# Reshaping a minibinder against a LOB domain-containing protein

A phenylalanine on a target helix lay at the heart of this binding site, surrounded by side chains from the binder's first and third helices. The target was a LOB domain-containing protein from flowering plants (Mesangiospermae), possibly a single domain of it, and the binder was an 82-residue minibinder. All structures and binding outcomes here were predicted by computer, and none was measured.

Target sequence: MGSSSDTACTVATAPPSPTPTSPPPQLAATTVVLSPCAACKILRRRCVDRCVLAPYFPPTEPHKFTTAHRVFGASNIIKLLQASSYS

Starting binder: MMKPLKGLSPENVVRVINILSQPAPSSKAIRRNARRIARMVPEETLDALQENTEAAIAERDPKKAKQARAIFREAKKIARAS

The two are predicted to dock like this:
């Protein structure tokens, strides 16, 4: 509560709290990129808007990326996806 | 660098990556995976896809690259027979 921006604090003057600060959607608090796909989470990099990996490696299925990464490597996965984008 | 994958959607590229990342411990598994690839990949794109994926796999796991080669050999047979 207190560590949020001043604007957010003023909005919350009346929250009796059945769920005050359940684990915040910590990654959603800043930007859409705060919900990193499984690939970016594993690669420890910022998952930007329009991430080439995000549509195919959702954070709910981390094993999907881990398996592919072990065999191909992240750069090759990206290059393969980019090769399909050429006409 | 990688060759263009004409007529192959990114969704199907991911499906092929997943297929090639799994173990293929038997001839039956190789043939099943080859049929799946042949359904998803245009015949004219199989060579480029094989070249791109086999090279990428061989950088990390030459044994699995040989598996991928066997799968693509079967996929090309299936595509030519159709």
């Amino acid at each position: 509560m207190g560590s949020s921006s001043d604007t957010a604090c003023t909005v919350a003057t009346a929250p009796p709290s059945p769920t005050p600060t359940s684990p915040p959607p910590q990654l959603a608090a800043t930007t859409v990129v705060l919900s990193p796909c499984a690939a970016c989470k594993i690669l420890r990099r910022r998952c930007v808007d329009r991430c080439v990996l995000a549509p195919y490696f959702p954070p709910t299925e981390p094993h999907k990326f881990t398996t592919a990464h072990r065999v191909f490597g992240a750069s090759n996965i990206i290059k393969l996806l980019q090769a399909s984008s050429y006409s | 660098m990688m060759k263009p994958l004409k007529g192959l959607s990114p969704e199907n590229v991911v499906r092929v990556i997943n297929i090639l990342s799994q173990p293929a411990p038997s001839s039956k598994a190789i043939r099943r995976n080859a049929r799946r690839i042949a359904r998803m990949v245009p015949e004219e794109t199989l060579d480029a896809l094989q070249e791109n994926t086999e090279a990428a796999i061989a950088e990390r796991d030459p044994k699995k690259a040989k598996q991928a080669r066997a799968i693509f050999r079967e996929a090309k047979k299936i595509a030519r027979a159709s």

In the starting model, binder residues I17, L20, T53, A56, I57 and R60 gathered around that phenylalanine, target F72. Nearby, binder P10, E11 and V14 rested against target Y56. Each variant was made from the working design, meaning the best binder up to that point, and compared with it.

## 1. Positions 3 and 21

Mutating K to W at position 3 and S to F at position 21 sharply reduced predicted binding. Loop position 3 only grazed target A83 either way. In helix 1, S21 had rested on target T67 and V71, whereas F21 met A68, V71 and F72. Binder L20 lost target F72, and binder E59 lost its hydrogen bond to target N76. The added ring may have crowded the site, but neither mutation was tested alone.

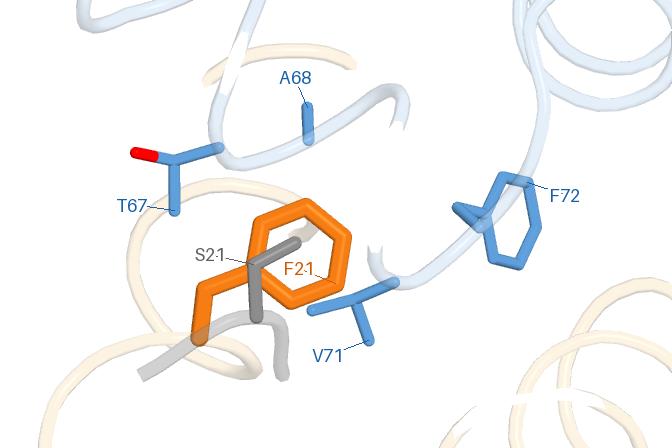
S to F at position 21, with the old side chain gray, the new one orange, and target T67, A68, V71 and F72 blue. In every panel, a dashed line is a polar contact in that particular model; the discussion ignores those that don't recur across predictions.

## 2. Positions 5 and 18

The prediction for L to I at position 5 with N to K at position 18 was a loss of binding. Loop residue I5 kept the backbone hydrogen bond to target A83 and added contacts with S84 and S85. In helix 1, K18 reached target Y56 and F57 but remained against target K64, where like charges may have repelled.

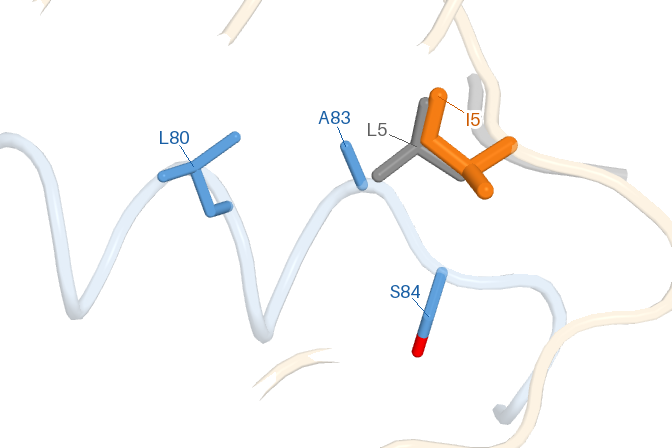
L to I at position 5, with target L80, A83 and S84.

## 3. Positions 10 and 59

P to Y at position 10 with E to S at position 59 was worth a look, because it impaired modelled binding. In helix 1, Y10 added target V52 and L81 to proline's contacts with Y56 and S84. In helix 3, S59 gave up the hydrogen bond to target N76. Broader packing did not ensure a gain, and the two effects could not be separated.

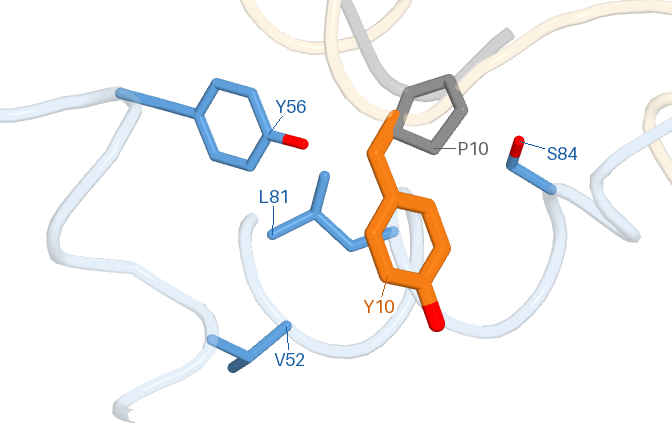
P to Y at position 10, with target V52, Y56, L81 and S84.

## 4. Position 2

With M to W at position 2, the complex was predicted to hold less tightly than with the working design. This loop methionine had lain along target N76, K79 and L80, while tryptophan touched K79 and A83. A flexible chain probably followed this helical surface better than a rigid ring.

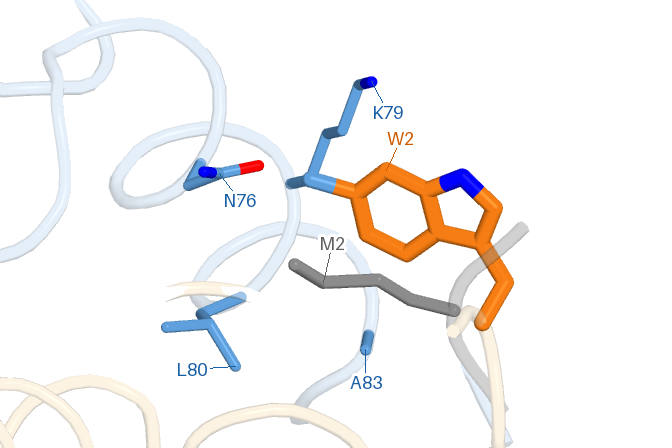
M to W at position 2, with target N76, K79, L80 and A83.

## 5. Position 11

Next came E to I at position 11, and predicted affinity was essentially neither raised nor lowered. Both side chains leaned from helix 1 onto target Y56, suggesting that this contact did not need a charge.

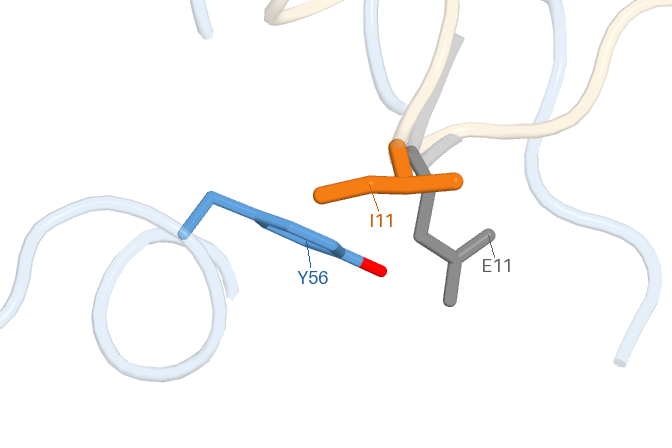
E to I at position 11, beside target Y56.

## 6. Position 11

Mutating E to A at position 11 did almost nothing to predicted binding. Alanine scarcely reached target Y56, so the packing that glutamate supplied there probably counted for little.

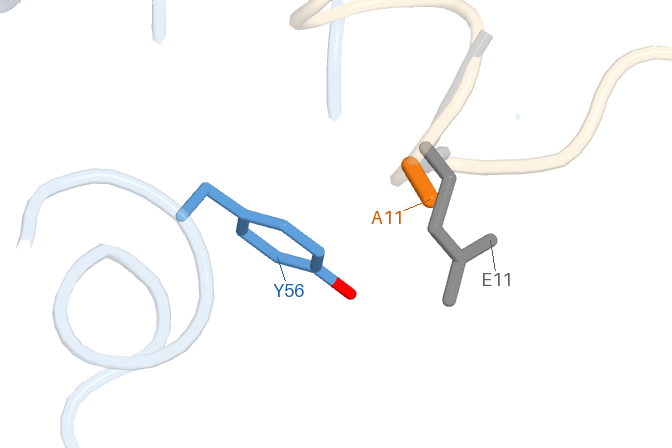
E to A at position 11, beside target Y56.

## 7. Positions 10 and 17

The computed verdict on P to T at position 10 with I to E at position 17 was a loss. T10 kept target Y56 and exchanged S84 for L81. In helix 1, E17 retained isoleucine's neighbours, target F72, I77 and L80. Burying a carboxylate among these nonpolar groups was a plausible cost, although the pairing left the cause uncertain.

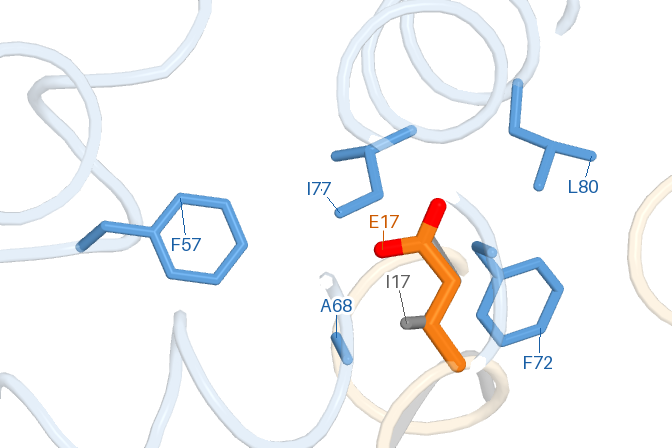
I to E at position 17, with target F57, A68, F72, I77 and L80.

## 8. Position 52

N to D at position 52 merited a look, because it hardly moved predicted binding. This helix 3 asparagine had only brushed target L80 and A83, and aspartate brushed L80. The new charge could presumably stay in water.

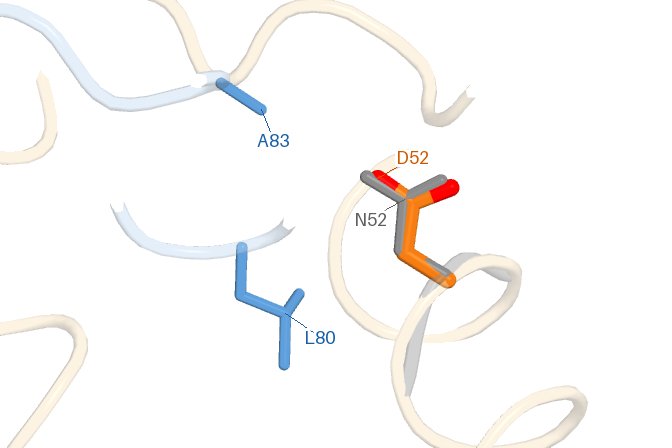
N to D at position 52, near target L80 and A83.

## 9. Position 17

The variant with I to V at position 17 was expected to bind about as tightly as the working design. Valine kept target F72 but fell short of I77 and L80. A smaller nonpolar side chain apparently sufficed.

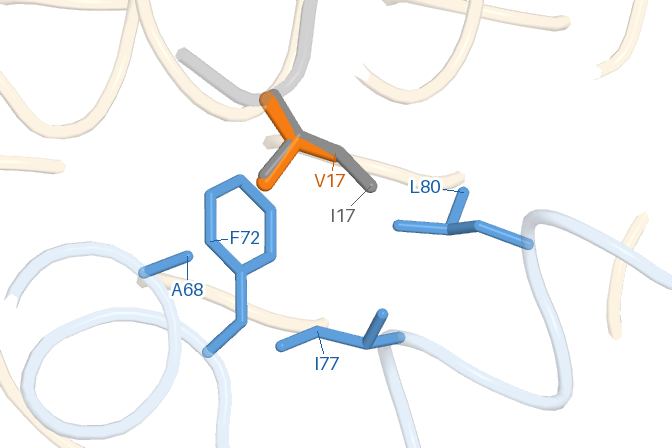
I to V at position 17, with target A68, F72, I77 and L80.

## 10. Position 25

For P to D at position 25, computed affinity stayed about level. Neither residue made a lasting target contact from this loop, consistent with a position outside the interface.

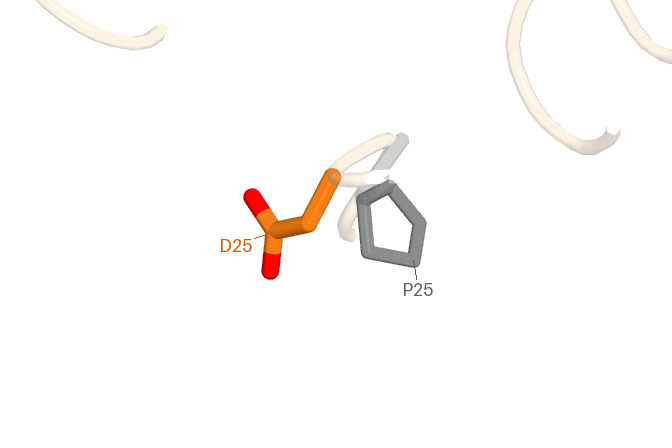
P to D at position 25, with no target residue close enough to draw.

## 11. Position 20

Changing L to V at position 20 had essentially no effect on modelled binding. Valine still met target F72 from helix 1. Surrounding contacts shifted without apparent net cost, with target N76, for example, hydrogen bonding to the backbone of binder A56 in place of binder E59.

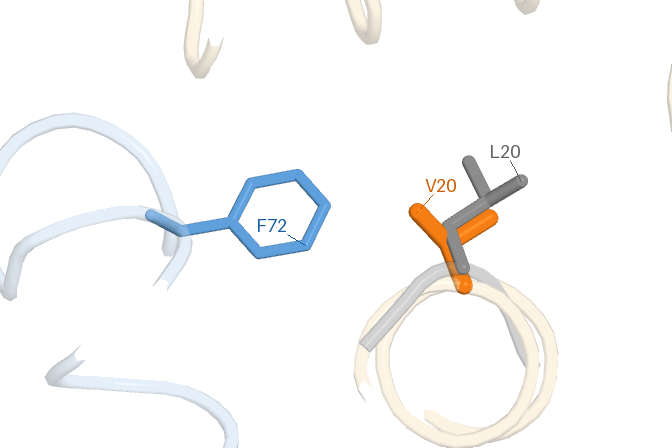
L to V at position 20, beside target F72.

## 12. Position 59

The binding prediction for E to K at position 59 was no real change. The hydrogen bond to target N76 disappeared, while binder R60 gained one to the backbone of target H69. The original bond was therefore probably either minor or replaceable.

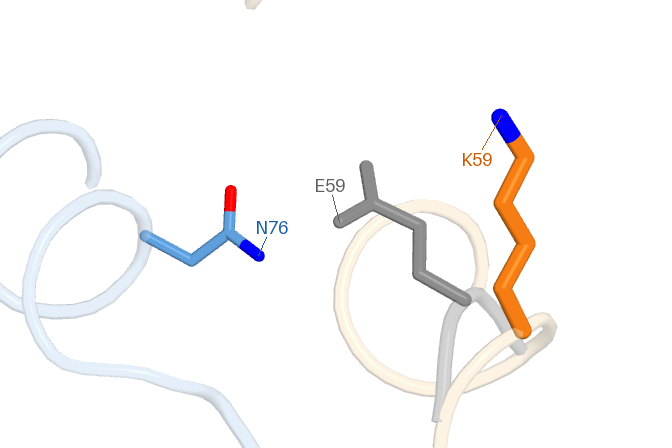
E to K at position 59, near target N76.

## 13. Position 18

N to L at position 18 was worth a look, because it improved predicted binding. Both residues lay against target K64, so the contact partners alone did not explain the gain. Leucine may have suited the hydrocarbon stem of that lysine better than a polar amide did. This variant became the working design.

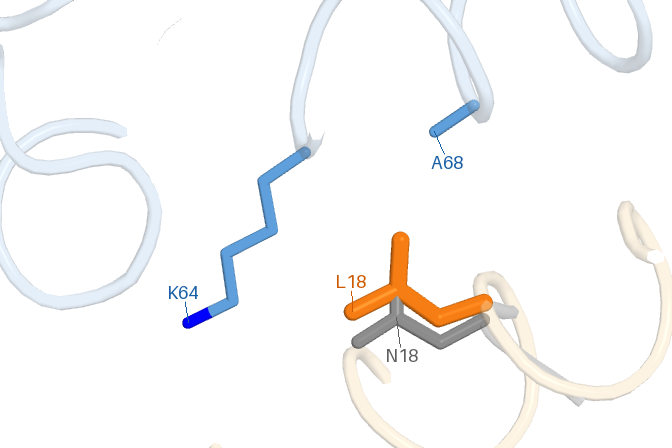
N to L at position 18, with target K64 and A68.

## 14. Position 10

With P to R at position 10, the complex was predicted to hold more tightly. In the working design, proline had touched only target Y56. Arginine kept that contact, lay against target L81 and hydrogen bonded to its backbone, and a backbone hydrogen bond linked it to target S84. Its long stem and polar tip seemed to suit this mixed surface, and R10 was carried forward with L18.

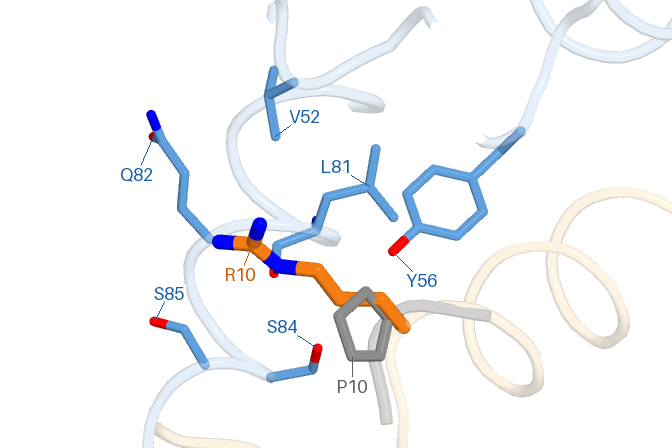
P to R at position 10, with target residues including Y56, L81 and S84.

## 15. Positions 9 and 20

Next came S to Y at position 9 with L to A at position 20, and predicted affinity rose. Loop residue S9 had skimmed target S84, whereas Y9 settled against target Y86. Binder R10 traded its backbone bond to target S84 for one with the backbone of Y86, and binder A20 still touched target F72. The aromatic pairing may have helped, but neither mutation was isolated. Both joined the working design.

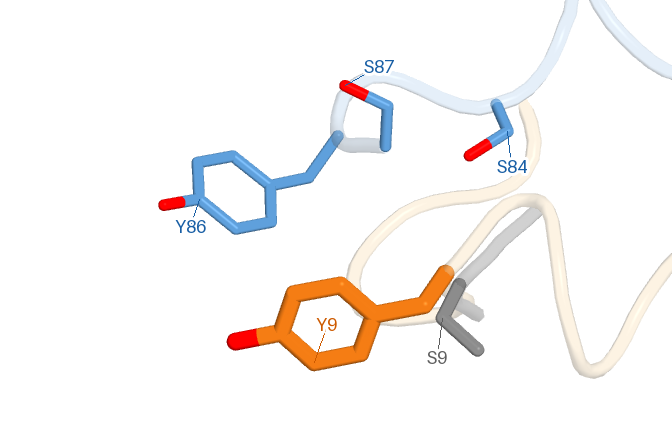
S to Y at position 9, with target S84, Y86 and S87.

## 16. Position 53

Mutating T to W at position 53 greatly reduced predicted binding. Both residues met target F72, but neighbouring contacts along helix 3 rearranged: binder E59 lost its bond to target N76, and binder R60 left target G73 and bonded to the backbone of V71. Tryptophan was probably too bulky for this space.

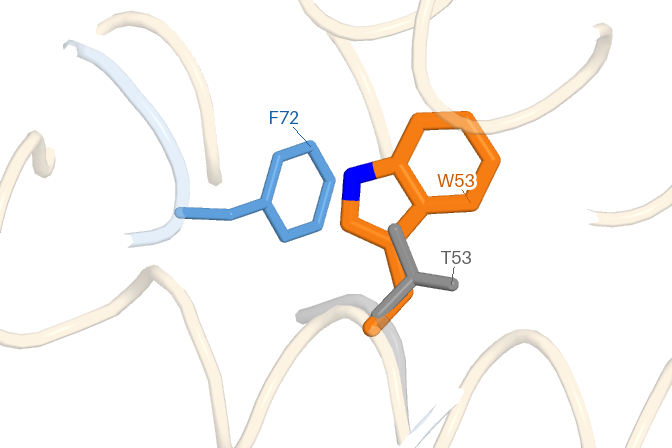
T to W at position 53, beside target F72.

## 17. Positions 5 and 10

The computed verdict on L to E at position 5 with R to Q at position 10 was a large loss. Binder L5 had held target A83, while binder R10 had engaged target Y56, L81, Y86 and S87. The variant could not be placed reliably on the target, so no new contacts were available to explain the result.

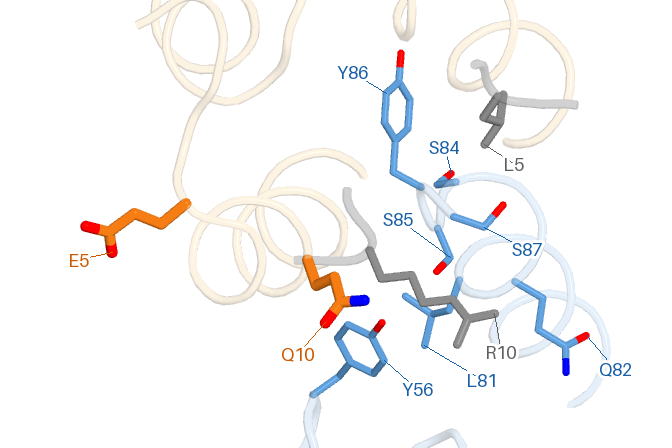
R to Q at position 10 and L to E at position 5, with target residues including Y56, L81, Y86 and S87.

## 18. Position 60

R to N at position 60 merited a look, because it left modelled binding about the same. From helix 3, asparagine preserved the contact with target F72 and the hydrogen bond to the backbone of R70, losing G73 but adding a bond to V71. A shorter hydrogen bond donor seemed adequate, and the working design kept R60.

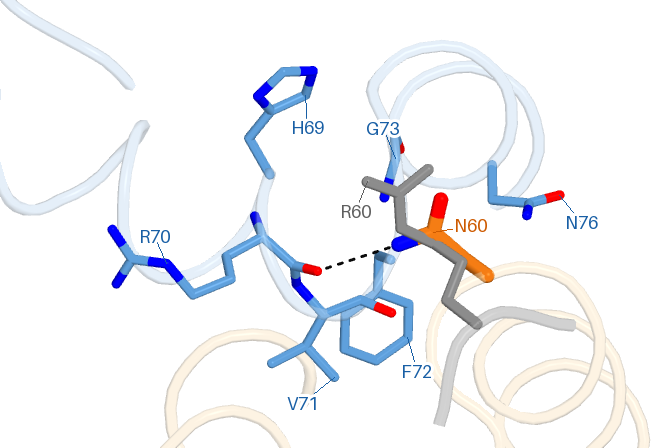
R to N at position 60, with target residues including R70, V71, F72 and G73.

## 19. Position 11

The variant with E to F at position 11 was predicted to bind about as tightly as the working design. Phenylalanine touched target Y56 as glutamate had. Like isoleucine and alanine earlier, it brought no clear benefit, suggesting a tolerant position.

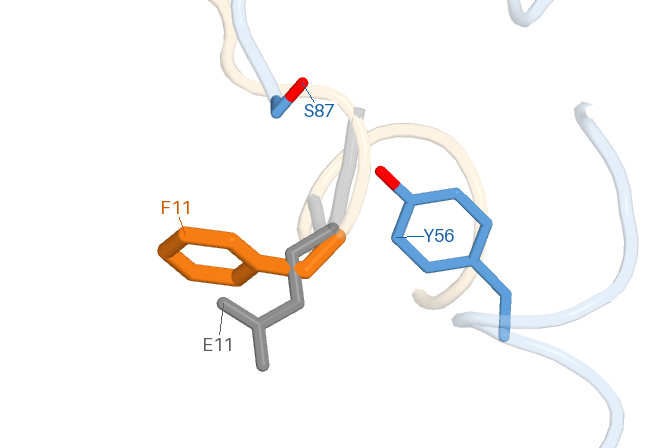
E to F at position 11, with target Y56 and S87.

## The resulting design

The best design was variant 15, predicted to bind far better than the starting binder. It carried S to Y at position 9, P to R at position 10, N to L at position 18 and L to A at position 20.

Final binder: MMKPLKGLYRENVVRVILIASQPAPSSKAIRRNARRIARMVPEETLDALQENTEAAIAERDPKKAKQARAIFREAKKIARAS

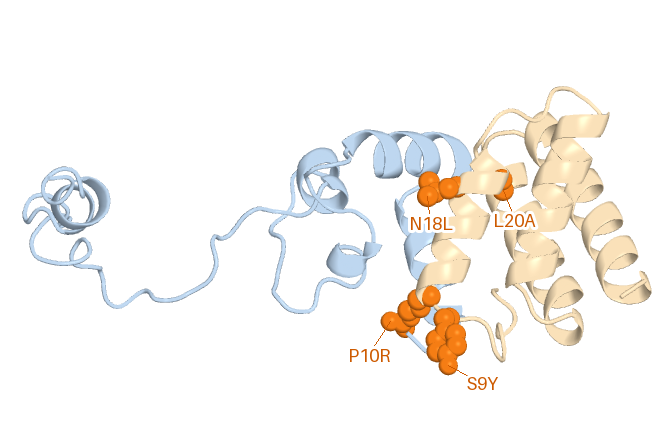
The final complex, with the target pale blue, the binder pale orange and side chains that differ from the start as orange spheres.

## What this target wanted from a binder

The predictions favored nonpolar or compact side chains around target F72, supplied by binder I17, A20, T53, A56 and I57. Binder V13 and V14 extended that packing to target L80, L81, Y56 and F57, while binder M2 and L5 covered target K79, L80 and A83. At position 60, either arginine or asparagine could hydrogen bond to the target backbone.

The clearest predicted preferences were leucine at position 18, against target K64, and arginine at position 10, which combined packing with a bond to the backbone of target L81. Tyrosine at position 9, against target Y86, was favored together with alanine at position 20. Single mutations at positions 11, 25, 52 and 59 made little difference.

The predictions disfavored tryptophan at position 2 and especially at position 53. Less certainly, because they came from paired mutations, they argued against a large ring at position 21, a buried acid at position 17, lysine at position 18, and replacing binder L5 and R10 together with glutamate and glutamine.